# An antibody Fv against the UPF0434 protein dsat_2422

An arginine sits between a proline and a cysteine in a loop of the target, the bacterial UPF0434 protein dsat_2422. The surrounding site mixes charged and hydrophobic side chains. All structures here are computed, and every effect on binding is a judgment drawn from the predicted interface, with nothing measured.

Target sequence: MALNPELLQILVCPRCKADIELTPEEDGLICRACGVAYPIVDDIPVMLVEEAIPLNEWEEKRPSAKK

Starting Fv: VH: QVQLQQPGAELVKPGASVKLSCKASGYTSTDIAANWVKQRPGQGLEWIGNVFTDFNTVNYNEKFKNKATLTVDTSSSTAYMQLSSLTSDDSAFYYCVRDENNLWAYWGQGTLVTVSA VL: EIVMTQAAPSVPVTPGESVSISCRSSKSLRLSKGNTYLNWFLQRPGQSPQLLIYRASDRYSGVPDRFSGSGSETAFTLRTSRVEAEDVGVYYCMQNVELPSTFGSGTKLELK

The two are predicted to dock like this:
Amino acid sequence: MALNPELLQILVCPRCKADIELTPEEDGLICRACGVAYPIVDDIPVMLVEEAIPLNEWEEKRPSAKK
Amino acid sequence: QVQLQQPGAELVKPGASVKLSCKASGYTSTDIAANWVKQRPGQGLEWIGNVFTDFNTVNYNEKFKNKATLTVDTSSSTAYMQLSSLTSDDSAFYYCVRDENNLWAYWGQGTLVTVSA
Amino acid sequence: EIVMTQAAPSVPVTPGESVSISCRSSKSLRLSKGNTYLNWFLQRPGQSPQLLIYRASDRYSGVPDRFSGSGSETAFTLRTSRVEAEDVGVYYCMQNVELPSTFGSGTKLELK
């Protein structure tokens, strides 16, 4: 199940309120201004500042990545 | 009202380090998000980097990543920038700027750093 | 990184004239939801920069309504009508679409 497009349209960065964009894999929401992504877990966006992942760590830590 | 307080000037010797402060007041938020901007006298503006306490994240302009170190002390509402291995090219005004909602509305008065033997 | 170009380093004006200052970006500043994160600042002599316009066209609180911003994608204009002596200074555009944030080189508004 993919993130609802209408929800995506209204979501903003919880920190800076800038527009956010879906990652290509659709497992995160990128804030380019803050340099972070917010994970989407089980189709639920985790829109919490403390859960944001720096973009330089995203590939390693994103939800679809397994250890 | 929101205010960012910076010391007016710092005189330093080549090769030394200096730590510039930016104290925030008038906020109700505990977030001490700060951007740092360099301006040589009579010249344009360059973004150095930013720090977001909410993300526990520091971002650097590649040009300054080996020159500047950005930190925050949340207990004193103060952001810091340390400049290392100073040369005459580092002589400039340095501003702190709060980025709230992509506005960049709140600027400190700037600290003039002069690097002189 | 996004390069911001202000082609005119200075613009001489007579008080009461209207003037436009141009800024171009090397990459579109419009994000996917339609917002365009371009800011304009005025730096008066001896002062810190002050915000005039954000999101390309929104006037900041307390800024006189003779200032306006327009443009889209990569081409932007700051206009001030009926220039006053207090409008003298250097005008900078800035993008905050992606890191590093970058500024134009500035356009100085000078009285003739």

Binder residues are marked HC for the heavy chain or LC for the light chain, and unmarked residues belong to the target. Numbering is sequential along each chain, not by an antibody scheme. Each trial modifies the reference, meaning the best design so far.

## The binding loops of both chains

Trial 1 makes HC D31T/LC L99R, in CDR-H1 and CDR-L3. The starting Fv has no reliable placement on the target, so the old residues have no assignable contacts. The pair is predicted to impair binding. The variant is also unplaced, leaving the drop unexplained.

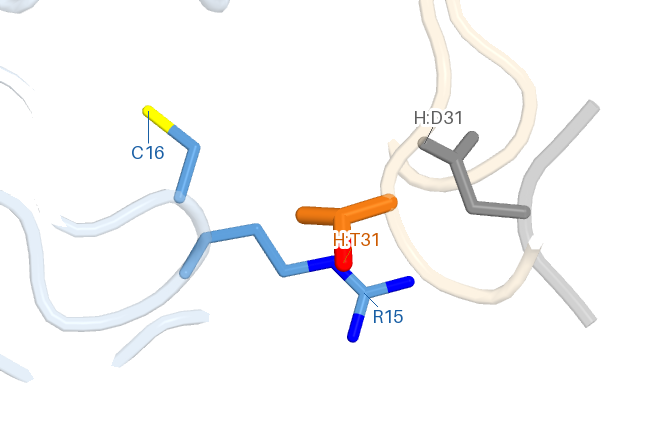
HC D31T near Arg15 and Cys16, with the old binder laid onto the new pose, the old side chain gray, the new one orange and target residues blue. Here and below, any dashes link polar atoms that lie close in one sampled model; the description keeps to bonds found in a majority of the models.

Trial 2, HC D54E/LC L99A, lengthens an acid in CDR-H2 and trims the CDR-L3 leucine, neither with known partners. Note on this pair: it weakens predicted affinity. No dependable complex emerges to show why.

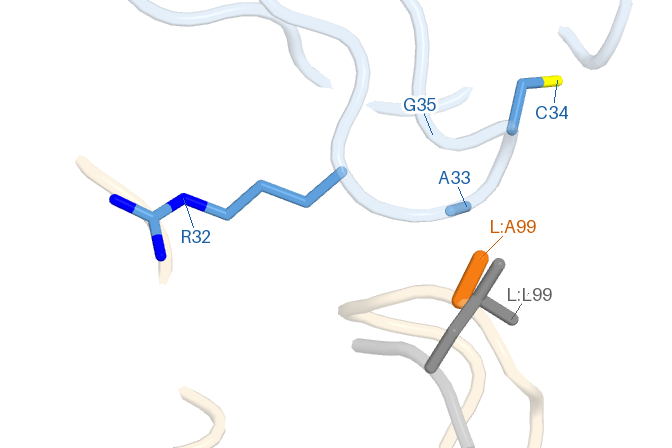
LC L99A beside Arg32, Ala33, Cys34 and Gly35.

Trial 3, HC D31V/LC V97A, removes a CDR-H1 charge and shrinks a CDR-L3 side chain in the same unplaced Fv. The variant's computed affinity seems about the same as the reference's. Its placement stays uncertain, and the starting design is kept.

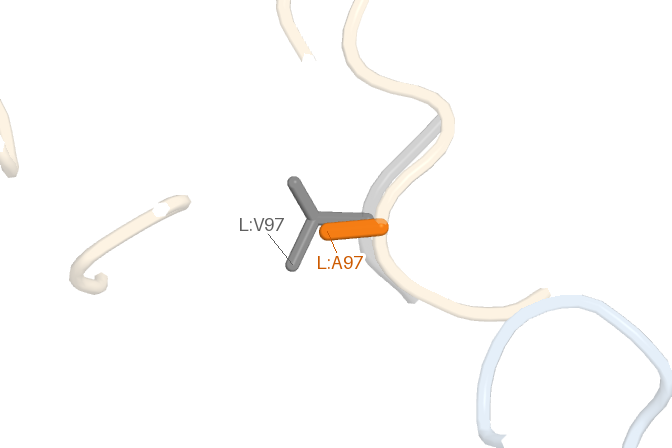
LC V97A, with no target residue near enough to draw.

Trial 4, HC N101G/LC V97I, deletes a CDR-H3 side chain and enlarges the CDR-L3 valine, again without known contacts. The pair appears to have little effect on modelled binding. The complex remains unresolved and the reference unchanged.

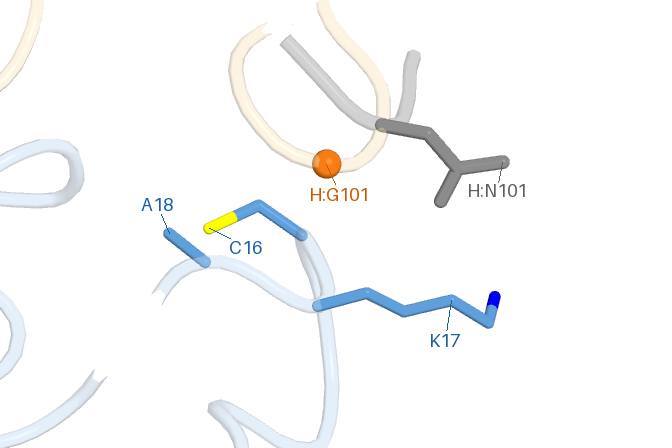
HC N101G near Cys16, Lys17 and Ala18.

Trial 5, HC T57L/LC V97I, pairs that isoleucine with a leucine replacing a CDR-H2 threonine of unknown contacts. Note on this pair: it improves predicted affinity, and both substitutions enter the reference. The Fv now has a defined pose, with HC Leu57 resting against Pro54 and LC Ile97 grazing Arg32 and Ala33. Leucine plausibly suits the nonpolar proline ring, but neither substitution is tested alone.

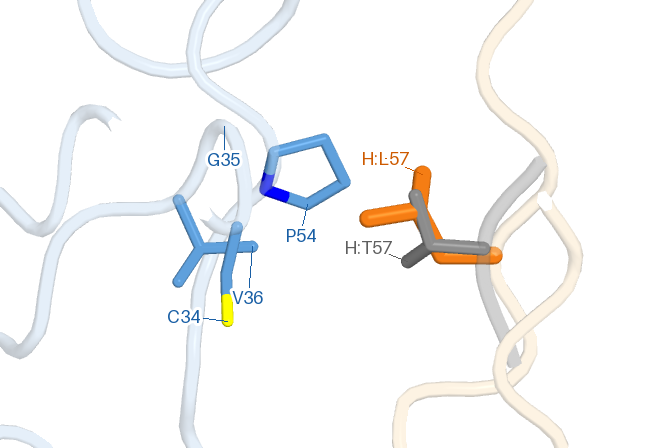
HC T57L with Cys34, Gly35, Val36 and Pro54.

## Around Arg15, Asp19 and Arg32

Trial 6 is HC D54N/LC I97D. HC Asp54 forms a salt bridge with Arg15 and lies against Val49, while LC Ile97 skims Arg32 and Ala33. The variant's computed affinity seems lower than the reference's, and its pose becomes uncertain. Neutralizing a partner of Arg15 could be responsible, as could placing a charge beside Ala33.

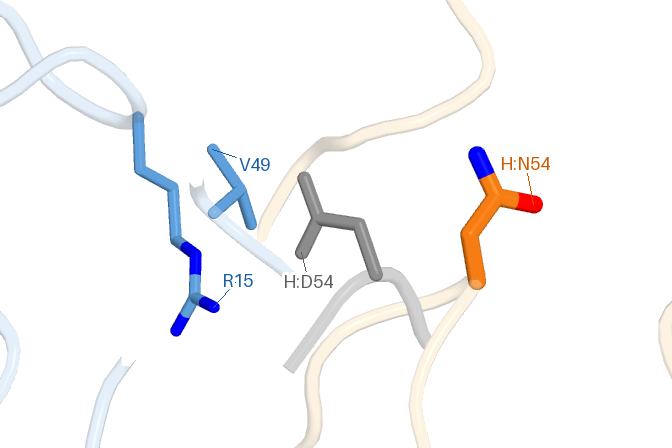
HC D54N beside Arg15 and Val49.

Trial 7, HC N102S, shortens a CDR-H3 residue in light contact with Cys16, Ala18 and Ala33. The substitution appears to impair modelled binding, and no reliable pose remains. Such faint contacts explain little, though asparagine may help shape the loop.

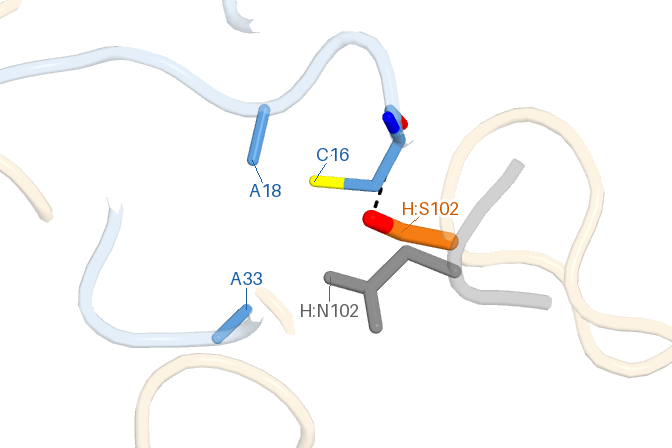
HC N102S near Cys16, Ala18 and Ala33.

Trial 8 is LC Y37K/L99V. In CDR-L1, LC Tyr37 lies against Ala18 and hydrogen bonds to both the backbone and side chain of Asp19. LC Leu99 meets Ala33 and shares a backbone hydrogen bond with Arg32. Note on this pair: it weakens predicted affinity, leaving no settled pose. Lysine could complement Asp19 in charge but probably cannot reproduce the ring and hydroxyl, and valine may fall short of Ala33.

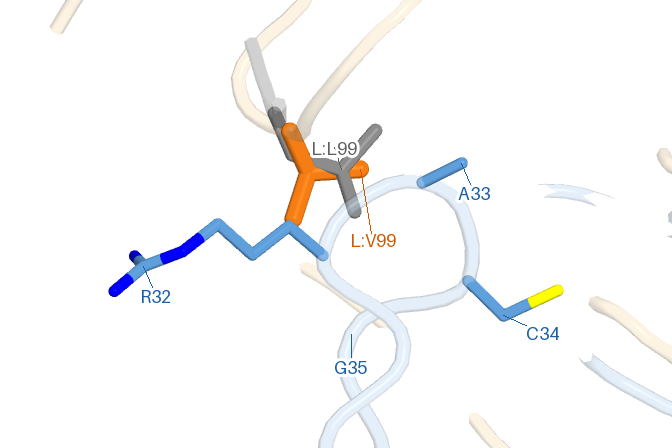
LC L99V beside Arg32, Ala33, Cys34 and Gly35.

Trial 9 is HC A33D/LC L31Y. HC Ala33, in CDR-H1, just reaches Arg15, and LC Leu31, in CDR-L1, leans on Asp19. The variant's computed affinity seems higher, and it becomes the reference.

HC Asp33 lies against Arg15 and forms a salt bridge with it, while HC Asp31 loses its own bridge to that arginine. LC Tyr31 keeps the Asp19 contact and adds a hydrogen bond to Glu21, and LC Lys33 gains a salt bridge with Asp19. Better polar pairing is a likely reason, though the two contributions cannot be separated.

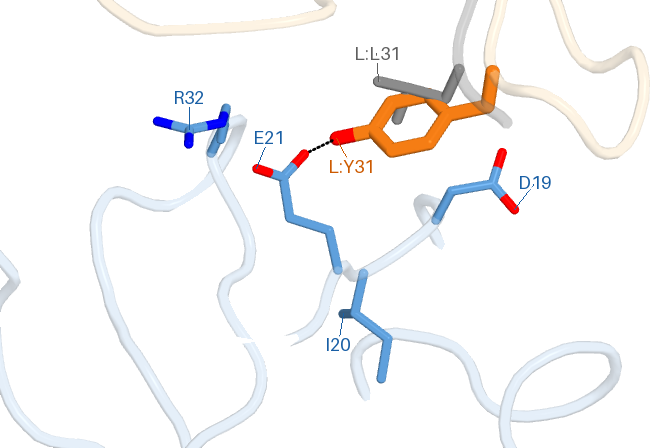
LC L31Y with Asp19, Ile20, Glu21 and Arg32.

## CDR-H3 and the Cys16 loop

Trial 10, HC N102I, puts a branched hydrophobe where asparagine brushes Cys16, Ala18 and Ala33. It appears to impair modelled binding. HC Ile102 settles against Cys16 and LC Ile97 gains a backbone hydrogen bond with Ala33, but packing is lost between HC Asp33 and Arg15 and between HC Asn101 and Lys17. Since serine also fares worse, asparagine's particular shape and polarity may suit this loop.

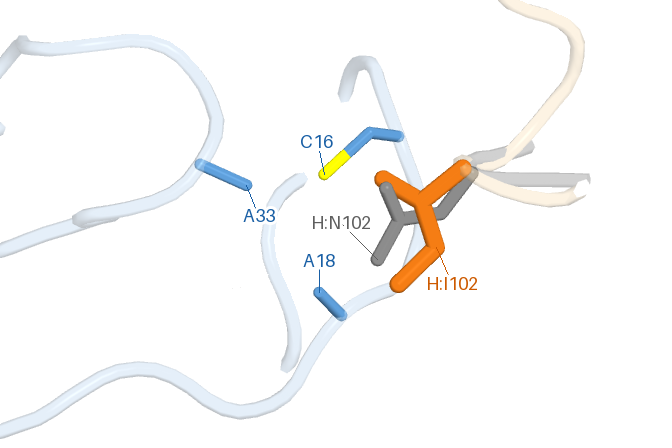
HC N102I near Cys16, Ala18 and Ala33.

Trial 11 makes HC N101G alone, removing a side chain that rests on Lys17. Note on this substitution: it greatly weakens predicted affinity, and the pose is no longer reliable. Lost packing and a more flexible loop are plausible causes. In trial 4 it accompanied another substitution, and there was no defined interface to disrupt.

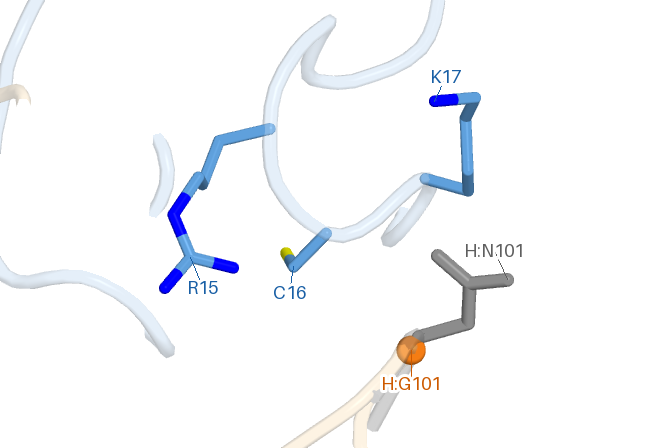
HC N101G beside Arg15, Cys16 and Lys17.

Trial 12 is HC N102W/LC E98W. HC Asn102 lightly touches Cys16, Ala18 and Ala33, and LC Glu98, in CDR-L3, lies along Arg32. The variant's computed affinity seems far lower than the reference's, with no trustworthy placement. Two bulky rings may crowd the interface, and Arg32 loses an acidic neighbor, but neither substitution can be singled out.

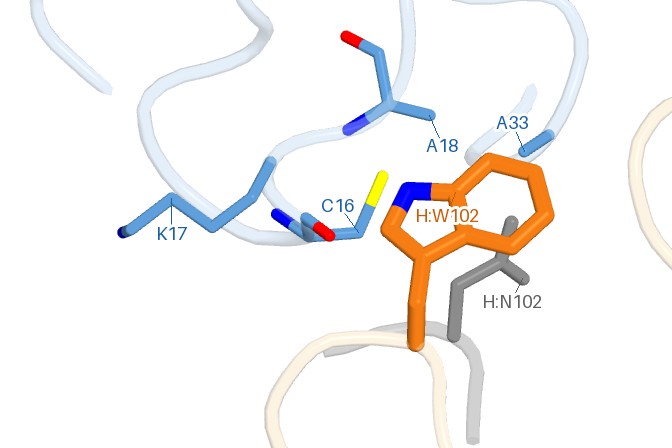
HC N102W laid onto the earlier design's pose, with Cys16, Lys17, Ala18 and Ala33.

Trial 13, HC D99R, reverses the charge of a CDR-H3 residue that has no consistent contact with the target. It appears to improve modelled binding greatly and is carried forward.

HC Arg99 itself only grazes Ala33. Elsewhere, the HC Asp31 backbone gains a hydrogen bond to Arg15, HC Asn102 closes against Cys16, and LC Ile97 forms a backbone hydrogen bond with Ala33. HC Asp33 gives up its packing and salt bridge with Arg15, and LC Lys33 loses a hydrogen bond to the Leu11 backbone. The direct contact does not explain so large a gain, which may come from a reseating of the surrounding loops.

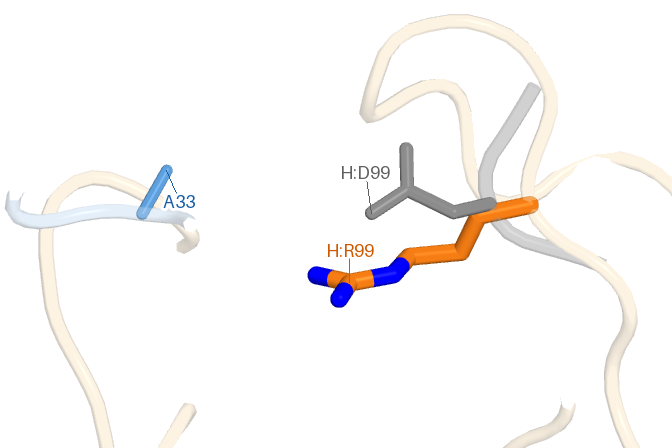
HC D99R near the target's Ala33.

## The aromatic contacts of CDR-H2 and CDR-L1

Trial 14 is HC F55I/LC K27Q. HC Phe55 nestles among Arg15, Cys34, Val36, Tyr38, Val49 and Ala52, while LC Lys27 holds a positive charge near the likewise positive Arg32. Note on this pair: it weakens predicted affinity.

HC Ile55 only skims Val49 and Glu50, and LC Gln27 finds no lasting partner. HC Asp54 loses its packing against Arg15 and Val49, and HC Asp31 its backbone bond to Arg15. New contacts form from HC Ile32 to Arg15 and from HC Asn102 to Cys16 and Ala18. Losing the ring probably outweighs both these gains and the relief of charge repulsion, although the trial does not isolate it.

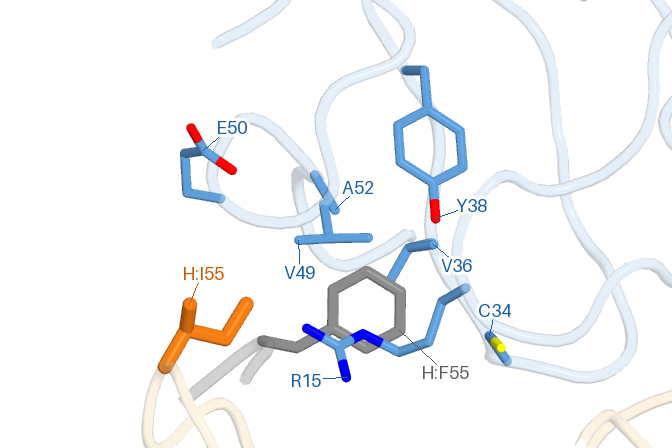
HC F55I among Arg15, Cys34, Val36, Tyr38, Val49, Glu50 and Ala52.

Trial 15 is HC N101W/LC Y37N. HC Asn101 rests on Lys17, and LC Tyr37 covers Ala18 and Asp19 while hydrogen bonding to the latter. The variant's computed affinity seems far lower than the reference's.

HC Trp101 reaches Arg15 and Lys17, but LC Asn37 makes no stable contact and LC Tyr31 loses its bond to Glu21. LC Lys33 regains its bond to the Leu11 backbone, and LC Lys27 is no longer close to Arg32. Together with trial 8, this suggests that the tyrosine's reach and hydroxyl matter, though both trials include a second substitution.

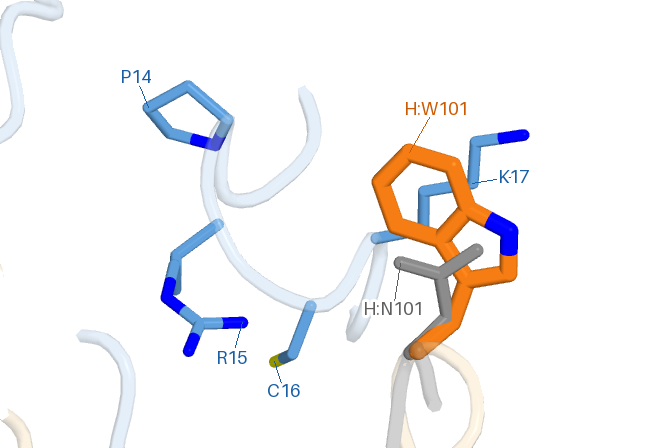
HC N101W with Pro14, Arg15, Cys16 and Lys17.

## The whole interface

The best design is that of trial 13, carrying HC A33D/T57L/D99R and LC L31Y/V97I. It has a confidently modelled interface and is predicted to bind far better than the start.

Final Fv: VH: QVQLQQPGAELVKPGASVKLSCKASGYTSTDIDANWVKQRPGQGLEWIGNVFTDFNLVNYNEKFKNKATLTVDTSSSTAYMQLSSLTSDDSAFYYCVRRENNLWAYWGQGTLVTVSA VL: EIVMTQAAPSVPVTPGESVSISCRSSKSLRYSKGNTYLNWFLQRPGQSPQLLIYRASDRYSGVPDRFSGSGSETAFTLRTSRVEAEDVGVYYCMQNIELPSTFGSGTKLELK

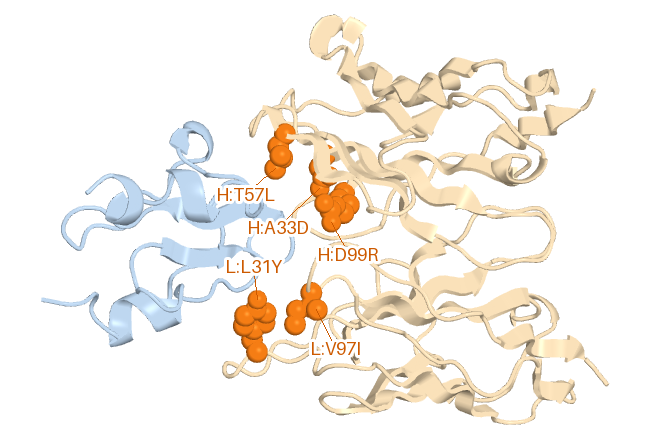
The final complex, with the target pale blue, the binder pale orange and side chains that differ from the start as orange spheres.

On the heavy chain, the predictions favor an acid at HC 54 for Arg15, an aromatic ring at HC 55 for the patch around Val36, Tyr38 and Val49, and leucine at HC 57 against Pro54. On the light chain, they favor tyrosines at LC 31 and LC 37 for Glu21 and Asp19, supported by LC Lys33 and LC Asn35. LC Ile97 and LC Leu99 supply packing and backbone bonds along Arg32 and Ala33, while LC Glu98 forms a salt bridge with Arg32. These preferences rest on modelled contacts and paired substitutions.

The single substitutions speak most clearly, favoring arginine over aspartate at HC 99 and keeping asparagine at HC 101 and HC 102, despite their modest contacts. The predictions discourage glycine at HC 101, smaller or hydrophobic replacements at HC 102, and variants that strip the acids facing Arg15 and Arg32 or the rings at HC 55 and LC 37.